# Binder variants against a Verrucomicrobiota glycoside hydrolase

The target is a glycoside hydrolase from a Verrucomicrobiota bacterium, possibly a single domain of it.

Target sequence: MKKNITRETNQQSAAGDQLLTSPVRFEFESATAKAVGVAGTFNEWDPSVAGMHPDGEGRWVRELILPPGTYEYRFVVDGEWADDPRAIESTENPFGGRNAVLKVAAPTCDR

Starting binder: SFIKAVKELKEMVKKNAGSDSPRTIALLEYIDLIKELYEKLGKDPEKAFKEAEKELKKFPELNLNDFYMIRGYLKVMAALQ

Backbone model:
């Protein structure tokens, strides 16, 4: 289990085969946030593995390799759950916010 | 604190639902179960979550994703303490 997360996970895009996998890029803009994370169905809503990295003045980013499918997520900003203001599609959650809906398409052979 | 996070999460559920649907009742009861387990198991959130996951089968209105969201919310909210 723990050893190197195997060679194949280390090779997610090494083959240059963009048709099979592409990273999903999450972005959150805040000039004042001190910590931002993204949690959702893909990580069991777990804030401890959700950290994003500042990418410049006021922007936080995280890239994940996600298999084709439908996912839901929210941001965690300085200890508070937050909607993705850029979400095109979202659904209500039990706690009064909205979960962004992310659909990752299967790669196409028609590039 | 964890107890304060539980209280706040329950208030969020009540405010959002606006009604006593079977799912809303189940959510509130399940969150209360997590609090009871926390108090019973040495005030350890992780032990409470592990036991609560096993108890999820008693709540047919809920699914595993509901448990994950509740756990995630409680972890974030409790960390503000």
């Amino acid at each position: 289990m723990k050893k190197n997360i195997t060679r194949e996970t280390n090779q997610q895009s090494a083959a240059g085969d963009q048709l099979l996998t592409s990273p999903v890029r999450f972005e959150f803009e805040s000039a004042t946030a001190k910590a931002v994370g993204v949690a959702g169905t893909f990580n069991e809503w777990d804030p401890s593995v959700a950290g994003m990295h500042p990418d410049g003045e006021g922007r936080w980013v995280r890239e994940l390799i996600l298999p084709p499918g439908t996912y839901e997520y929210r941001f965690v900003v300085d200890g508070e759950w937050a909607d993705d203001p850029r979400a095109i599609e979202s659904t209500e959650n039990p706690f009064g916010g909205r979960n962004a809906v992310l659909k990752v398409a299967a790669p196409t052979c028609d590039r | 604190s964890f107890i304060k996070a539980v209280k706040e999460l329950k208030e969020m559920v009540k405010k959002n639902a606006g009604s006593d649907s079977p799912r809303t009742i189940a959510l509130l009861e399940y969150i209360d179960l997590i609090k009871e387990l926390y108090e019973k198991l040495g005030k350890d959130p992780e032990k409470a979550f592990k036991e609560a996951e096993k108890e999820l089968k008693k709540f047919p209105e809920l699914n595993l994703n509901d448990f994950y969201m509740i756990r995630g919310y409680l972890k974030v909210m409790a960390a503000l303490q």

All structures and all effects of sequence changes are inferred from computed models, not measured.

## Helix 4 and the surface around target W45

On this prediction, N65->H + V76->Y would make binding much weaker than in the starting design, the initial running best. Binder H65 rests against target W45 without the asparagine's hydrogen bond, and binder Y68 loses its bond to target E44. Binder Y76 keeps the valine's packing partners and adds a hydrogen bond to the target G79 backbone, which apparently does not compensate.

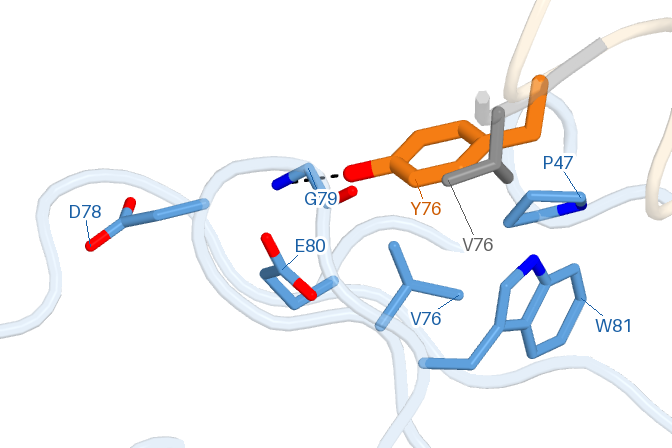
Binder V76->Y near target P47, V76, G79 and W81, with the old side chain gray, the new one orange and target residues blue. The close-ups each come from a single predicted structure, whose polar contacts are dashed; the text counts only contacts that most of the models share.

The predicted binding verdict for L9->G + N65->E is steady, and the running best stays. Binder E65 still hydrogen-bonds to target W45 and also touches T41. Glycine all but abandons target F95, but binder I31 now packs there. Binder N16 loses its backbone bonds to target N93 and P94 while binder Y73 gains a bond to N93, so the changes may offset each other.

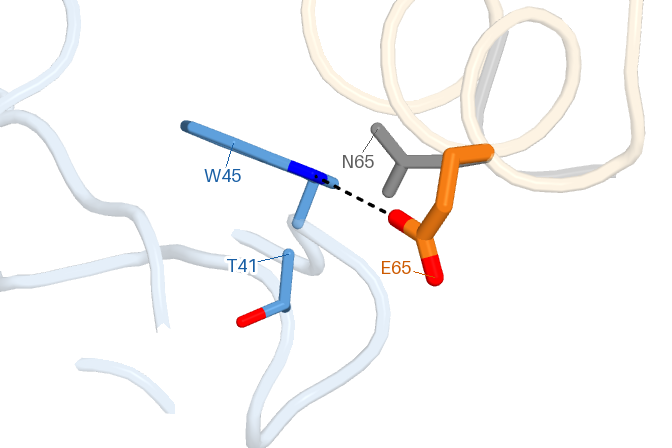
Binder N65->E with target T41 and W45.

Binding to the target under R71->H + G72->V is predicted to be severely impaired, with no reliable placement of the binder. Binder R71 had formed a salt bridge with target E44, which the shorter, mostly neutral histidine is unlikely to reproduce. Binder G72 lies just off target W45, P47 and W81, where a side chain may not fit.

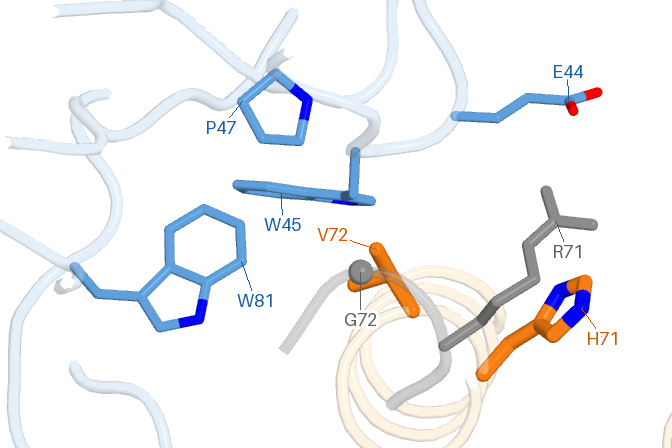
Binder R71->H + G72->V with target E44, W45, P47 and W81.

For the mutant M12->N + L27->M + M69->N + G72->V, modelled binding is greatly diminished, and the docking is again uncertain. Polar asparagines replace binder methionines that both packed against target F95, and binder L27 had touched P94. The recurring valine at binder position 72 is suspect but not isolated.

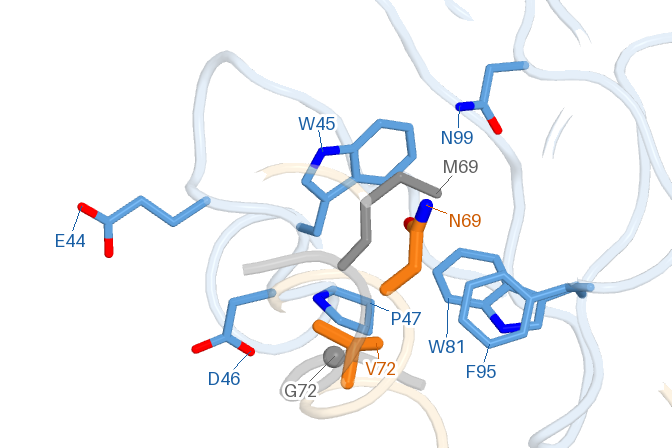
Binder M69->N + G72->V with target W45, P47, W81 and F95.

## The target's N93–G96 segment and its neighbors

On this prediction, L9->S + N16->D + M69->Q + Y73->F would weaken binding sharply. Binder D16 loses the backbone bonds to target N93 and P94 and puts a negative charge near target E92. Binder Q69 bonds to target N99 but leaves N93 and F95, while binder F73 lacks the hydroxyl that bonded to target R74. Binder S9 still touches target F95.

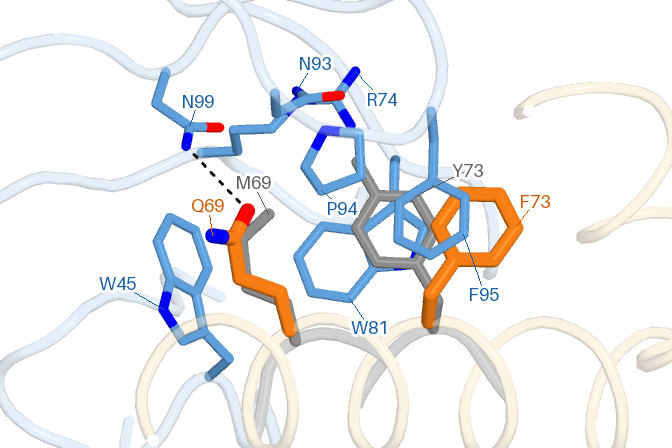
Binder M69->Q + Y73->F with target W45, R74, F95 and N99.

The computed verdict for M69->F + R71->K is much worse binding. Binder F69 packs more widely than methionine, adding target R74 and P94, while the backbone bonding of binder N16 shifts to target F95. Binder K71, though positive, makes no lasting contact, suggesting that the bridge to target E44 needs arginine's reach and geometry.

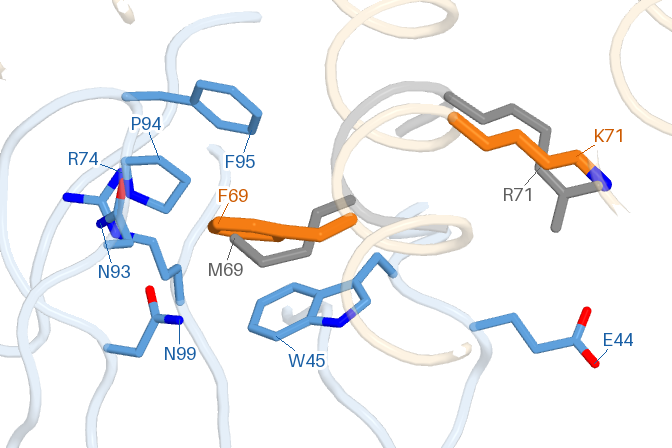
Binder M69->F + R71->K with target E44, W45, R74 and F95.

Binding under M12->Y + N65->S is expected to be greatly impaired. Binder Y12 only grazes target F95, and binder S65 seems too short to bond to target W45. Binder N16 also loses its backbone bonds, but an earlier candidate tolerated that, so the direct losses may matter more.

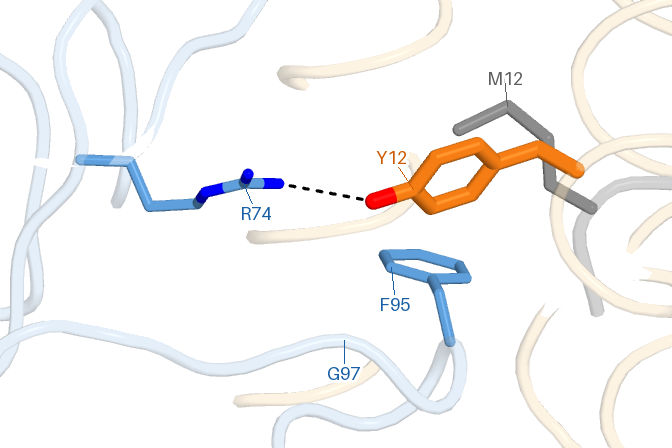
Binder M12->Y with target R74, F95 and G97.

The mutant N16->V + L27->G + Y68->F + K75->N has strongly diminished predicted binding. Binder V16 has no polar side chain for the target backbone, and binder G27 leaves target P94, although binder R23 moves onto it. Binder F68 cannot hydrogen-bond to target E44, and neutral N75 gives up the salt bridge with target D46. The loss cannot be assigned to any one replacement.

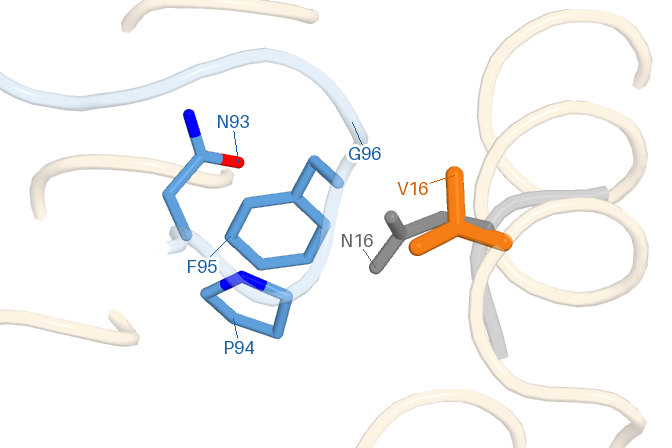
Binder N16->V with target N93, P94, F95 and G96.

On this prediction, L9->M + L80->I would make little difference, and neither replacement is kept. Binder M9 packs against target F95 as leucine did, while binder I80 loses touch with target G79, which suggests that this contact is dispensable. Binder M69 leaves target N93 and F95, and binder Y73 gains a hydrogen bond to N93.

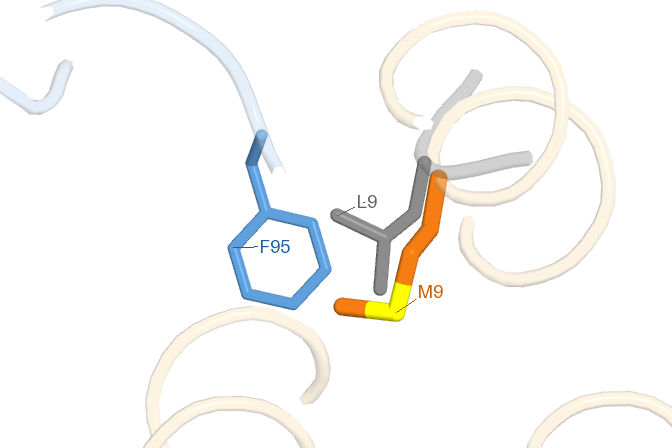
Binder L9->M with target F95.

The modelled verdict for N16->Y + R23->V + G72->R + Y73->L is far worse binding, without a dependable pose. Binder N16 and Y73 had supplied hydrogen bonds, whereas R23 only brushed target P94. A long arginine in place of binder G72 plausibly crowds the target surface, as valine may have done.

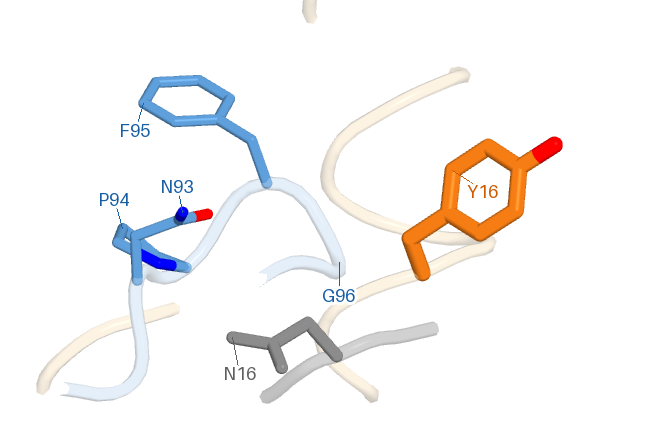
Binder N16->Y with target N93, P94, F95 and G96.

Binding under L9->V + M12->W + L27->V + Y68->F is predicted to be impaired. Binder V9 leaves target F95, but binder W12, V27 and A17 pack against it. Binder N16 loses its backbone bonds as binder T24 gains one to target P94. Binder F68 trades its hydrogen bond with target E44 for packing on W45. These mixed changes give no clear cause.

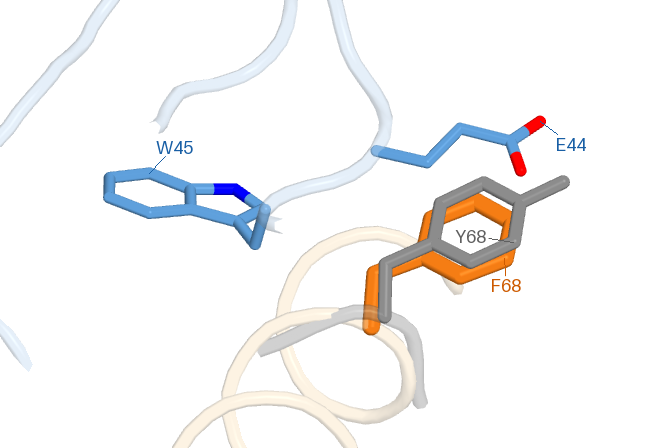
Binder Y68->F with target E44 and W45.

## The target's E44–P47 stretch and the patch around W81

For the mutant Y68->V + V76->I, computed binding is greatly diminished. Binder V68 touches target E44 and W45 without a hydrogen bond. Binder I76 loses target G79, while binder L27 and M69 leave target P94 and N93, respectively. As with tyrosine, a larger residue at binder position 76 may seat the helix less well, though this is not tested alone.

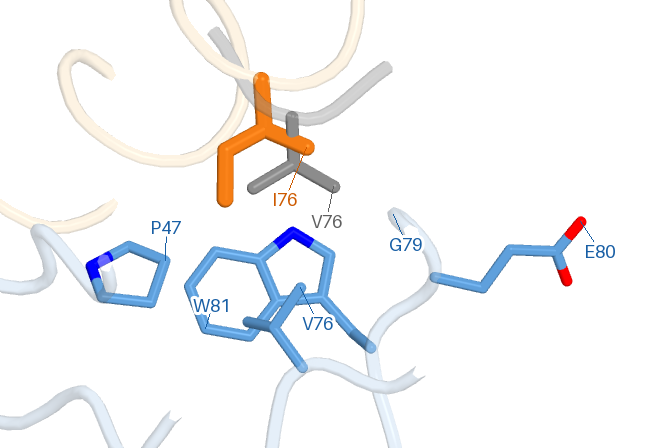
Binder V76->I with target P47, V76, G79 and W81.

On this prediction, M69->V + R71->H would make binding much weaker. The shorter binder V69 keeps target W45 and F95 but misses N93, which binder Y73 now bonds to. Binder H71 finds no stable partner, so the lost salt bridge to target E44 is a likely contributor.

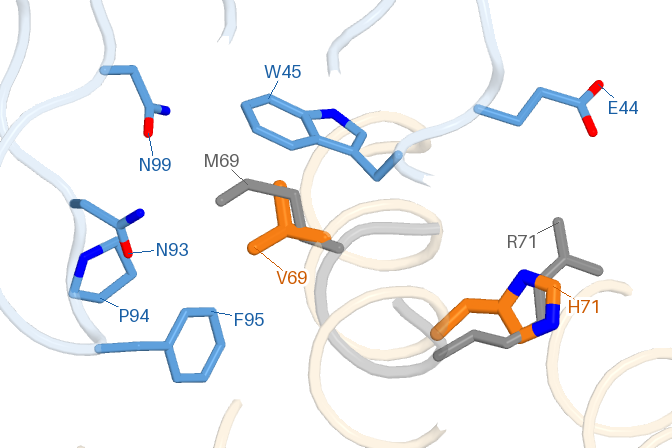
Binder M69->V + R71->H with target E44, W45, N93 and F95.

The predicted verdict for L9->M + R71->Y + Y73->W + K75->R is worse binding. Binder Y71 forfeits the bridge to target E44, and binder W73 exchanges the hydrogen bond to target R74 for broader packing that includes W45. Binder M9 keeps target F95, and binder R75 keeps the bridge to target D46. The decline is smaller than in earlier candidates lacking R71, so another replacement may cushion it.

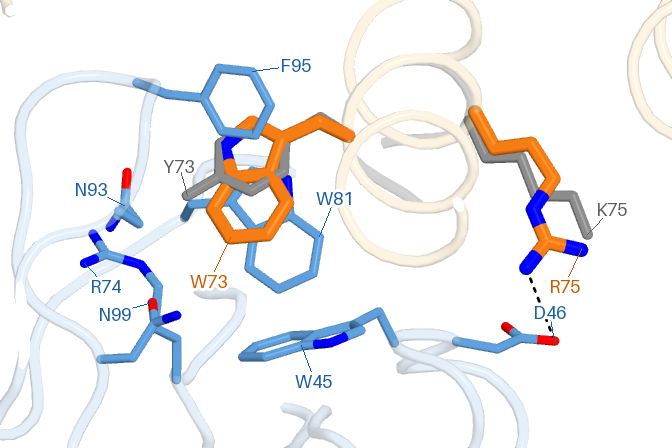
Binder Y73->W + K75->R with target W45, D46, R74 and W81.

Binding under K75->R + L80->S is predicted to be improved, and this candidate becomes the running best. Binder R75 holds the salt bridge to target D46 but no longer packs on P47, and binder S80 scarcely reaches target G79. Binder N16 also leaves target F95. The contacts do not explain the gain; arginine may pair better with the carboxylate, or serine may better suit the interface edge.

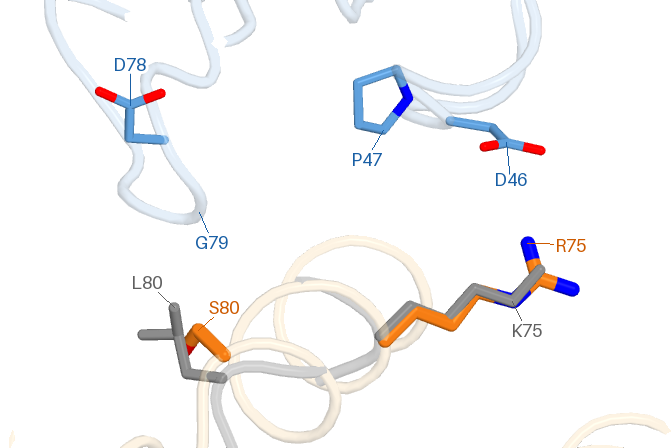
Binder K75->R + L80->S with target D46, P47 and G79.

The mutant M12->R + L27->Y + K50->A + Y68->N shows enhanced predicted binding and becomes the running best, with R75 and S80 retained. Binder Y27 reaches target F95 as well as P94, a plausible benefit of its flat ring. Binder R12 still packs on target F95, though binder M69 no longer does, and position 50 stays out of contact. Binder N68 touches target E44 without a hydrogen bond, so the absence of that bond cannot by itself explain earlier declines.

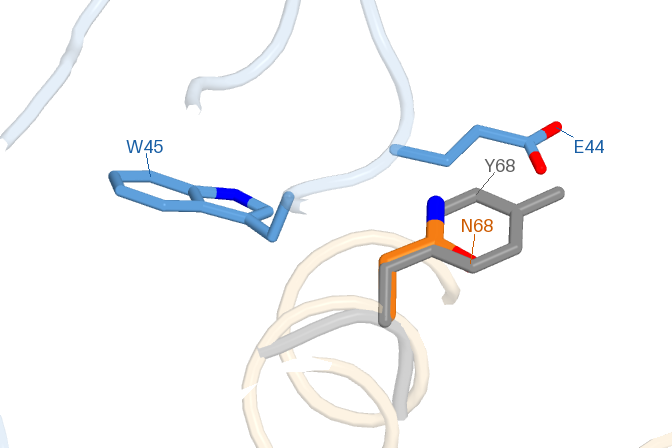
Binder Y68->N with target E44 and W45.

On this prediction, N65->T + R71->Y would make binding much weaker than in the new running best. Binder T65 only skims target W45, and binder Y71 has no persistent contact. The hydrogen bond to target W45 and the salt bridge to E44 disappear together, which probably accounts for the drop.

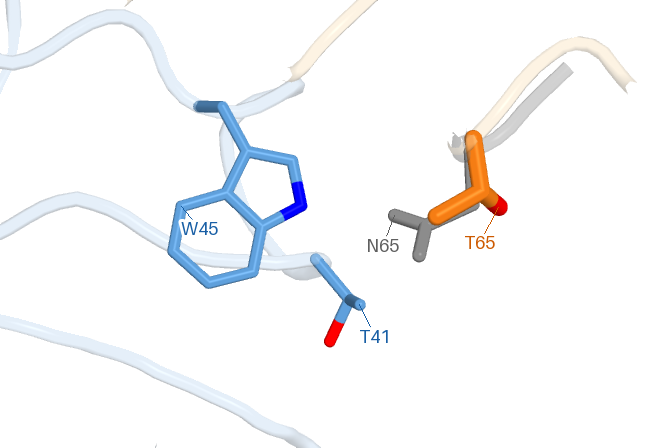
Binder N65->T with target T41 and W45.

The computed verdict for N16->D + M69->L + R71->Y + Y73->G is far worse binding, and the binder cannot be placed with confidence. Binder Y73 had bonded to target R74 and N93 and packed against W81 and F95, none of which a glycine side chain can replace. Binder N16, M69 and R71 also held contacts, so the cause may be shared.

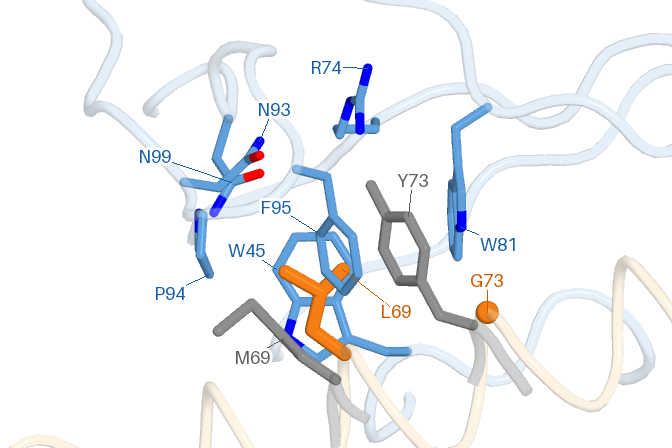
Binder M69->L + Y73->G with target W45, R74, W81 and F95.

## The complete interface

The overall best design carries M12->R + L27->Y + K50->A + Y68->N + K75->R + L80->S. It is predicted to bind far better than the start, with a confidently modelled interface.

Final binder: SFIKAVKELKERVKKNAGSDSPRTIAYLEYIDLIKELYEKLGKDPEKAFAEAEKELKKFPELNLNDFNMIRGYLRVMAASQ

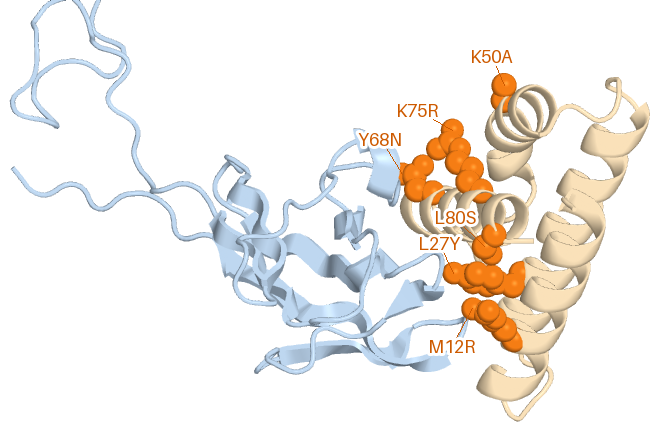
The final complex, with the target pale blue, the binder pale orange and side chains that differ from the start as orange spheres.

The predictions favor a binder that surrounds target F95 and P94 with rings and aliphatic chains, here binder L9, R12, V13, Y27, M69 and I70. Position 9 tolerates some change, and N16 adds an amide for the neighboring target backbone. On helix 4, they favor arginine at 71 for target E44 and a positive residue at 75, preferably arginine, for target D46. Position 65 suits a side chain that can hydrogen-bond to target W45, such as asparagine or glutamate. Tyrosine at 73 combines packing on target W81 and F95 with bonds to R74 and N93, while small polar residues are accepted at 68 and 80.

Because replacements always come in groups, the cautions are inferences. The predictions disfavor any side chain at binder position 72, anything larger than valine at 76, an acid at 16 near target E92, and the tested substitutes for M69, R71 and Y73, even lysine for R71.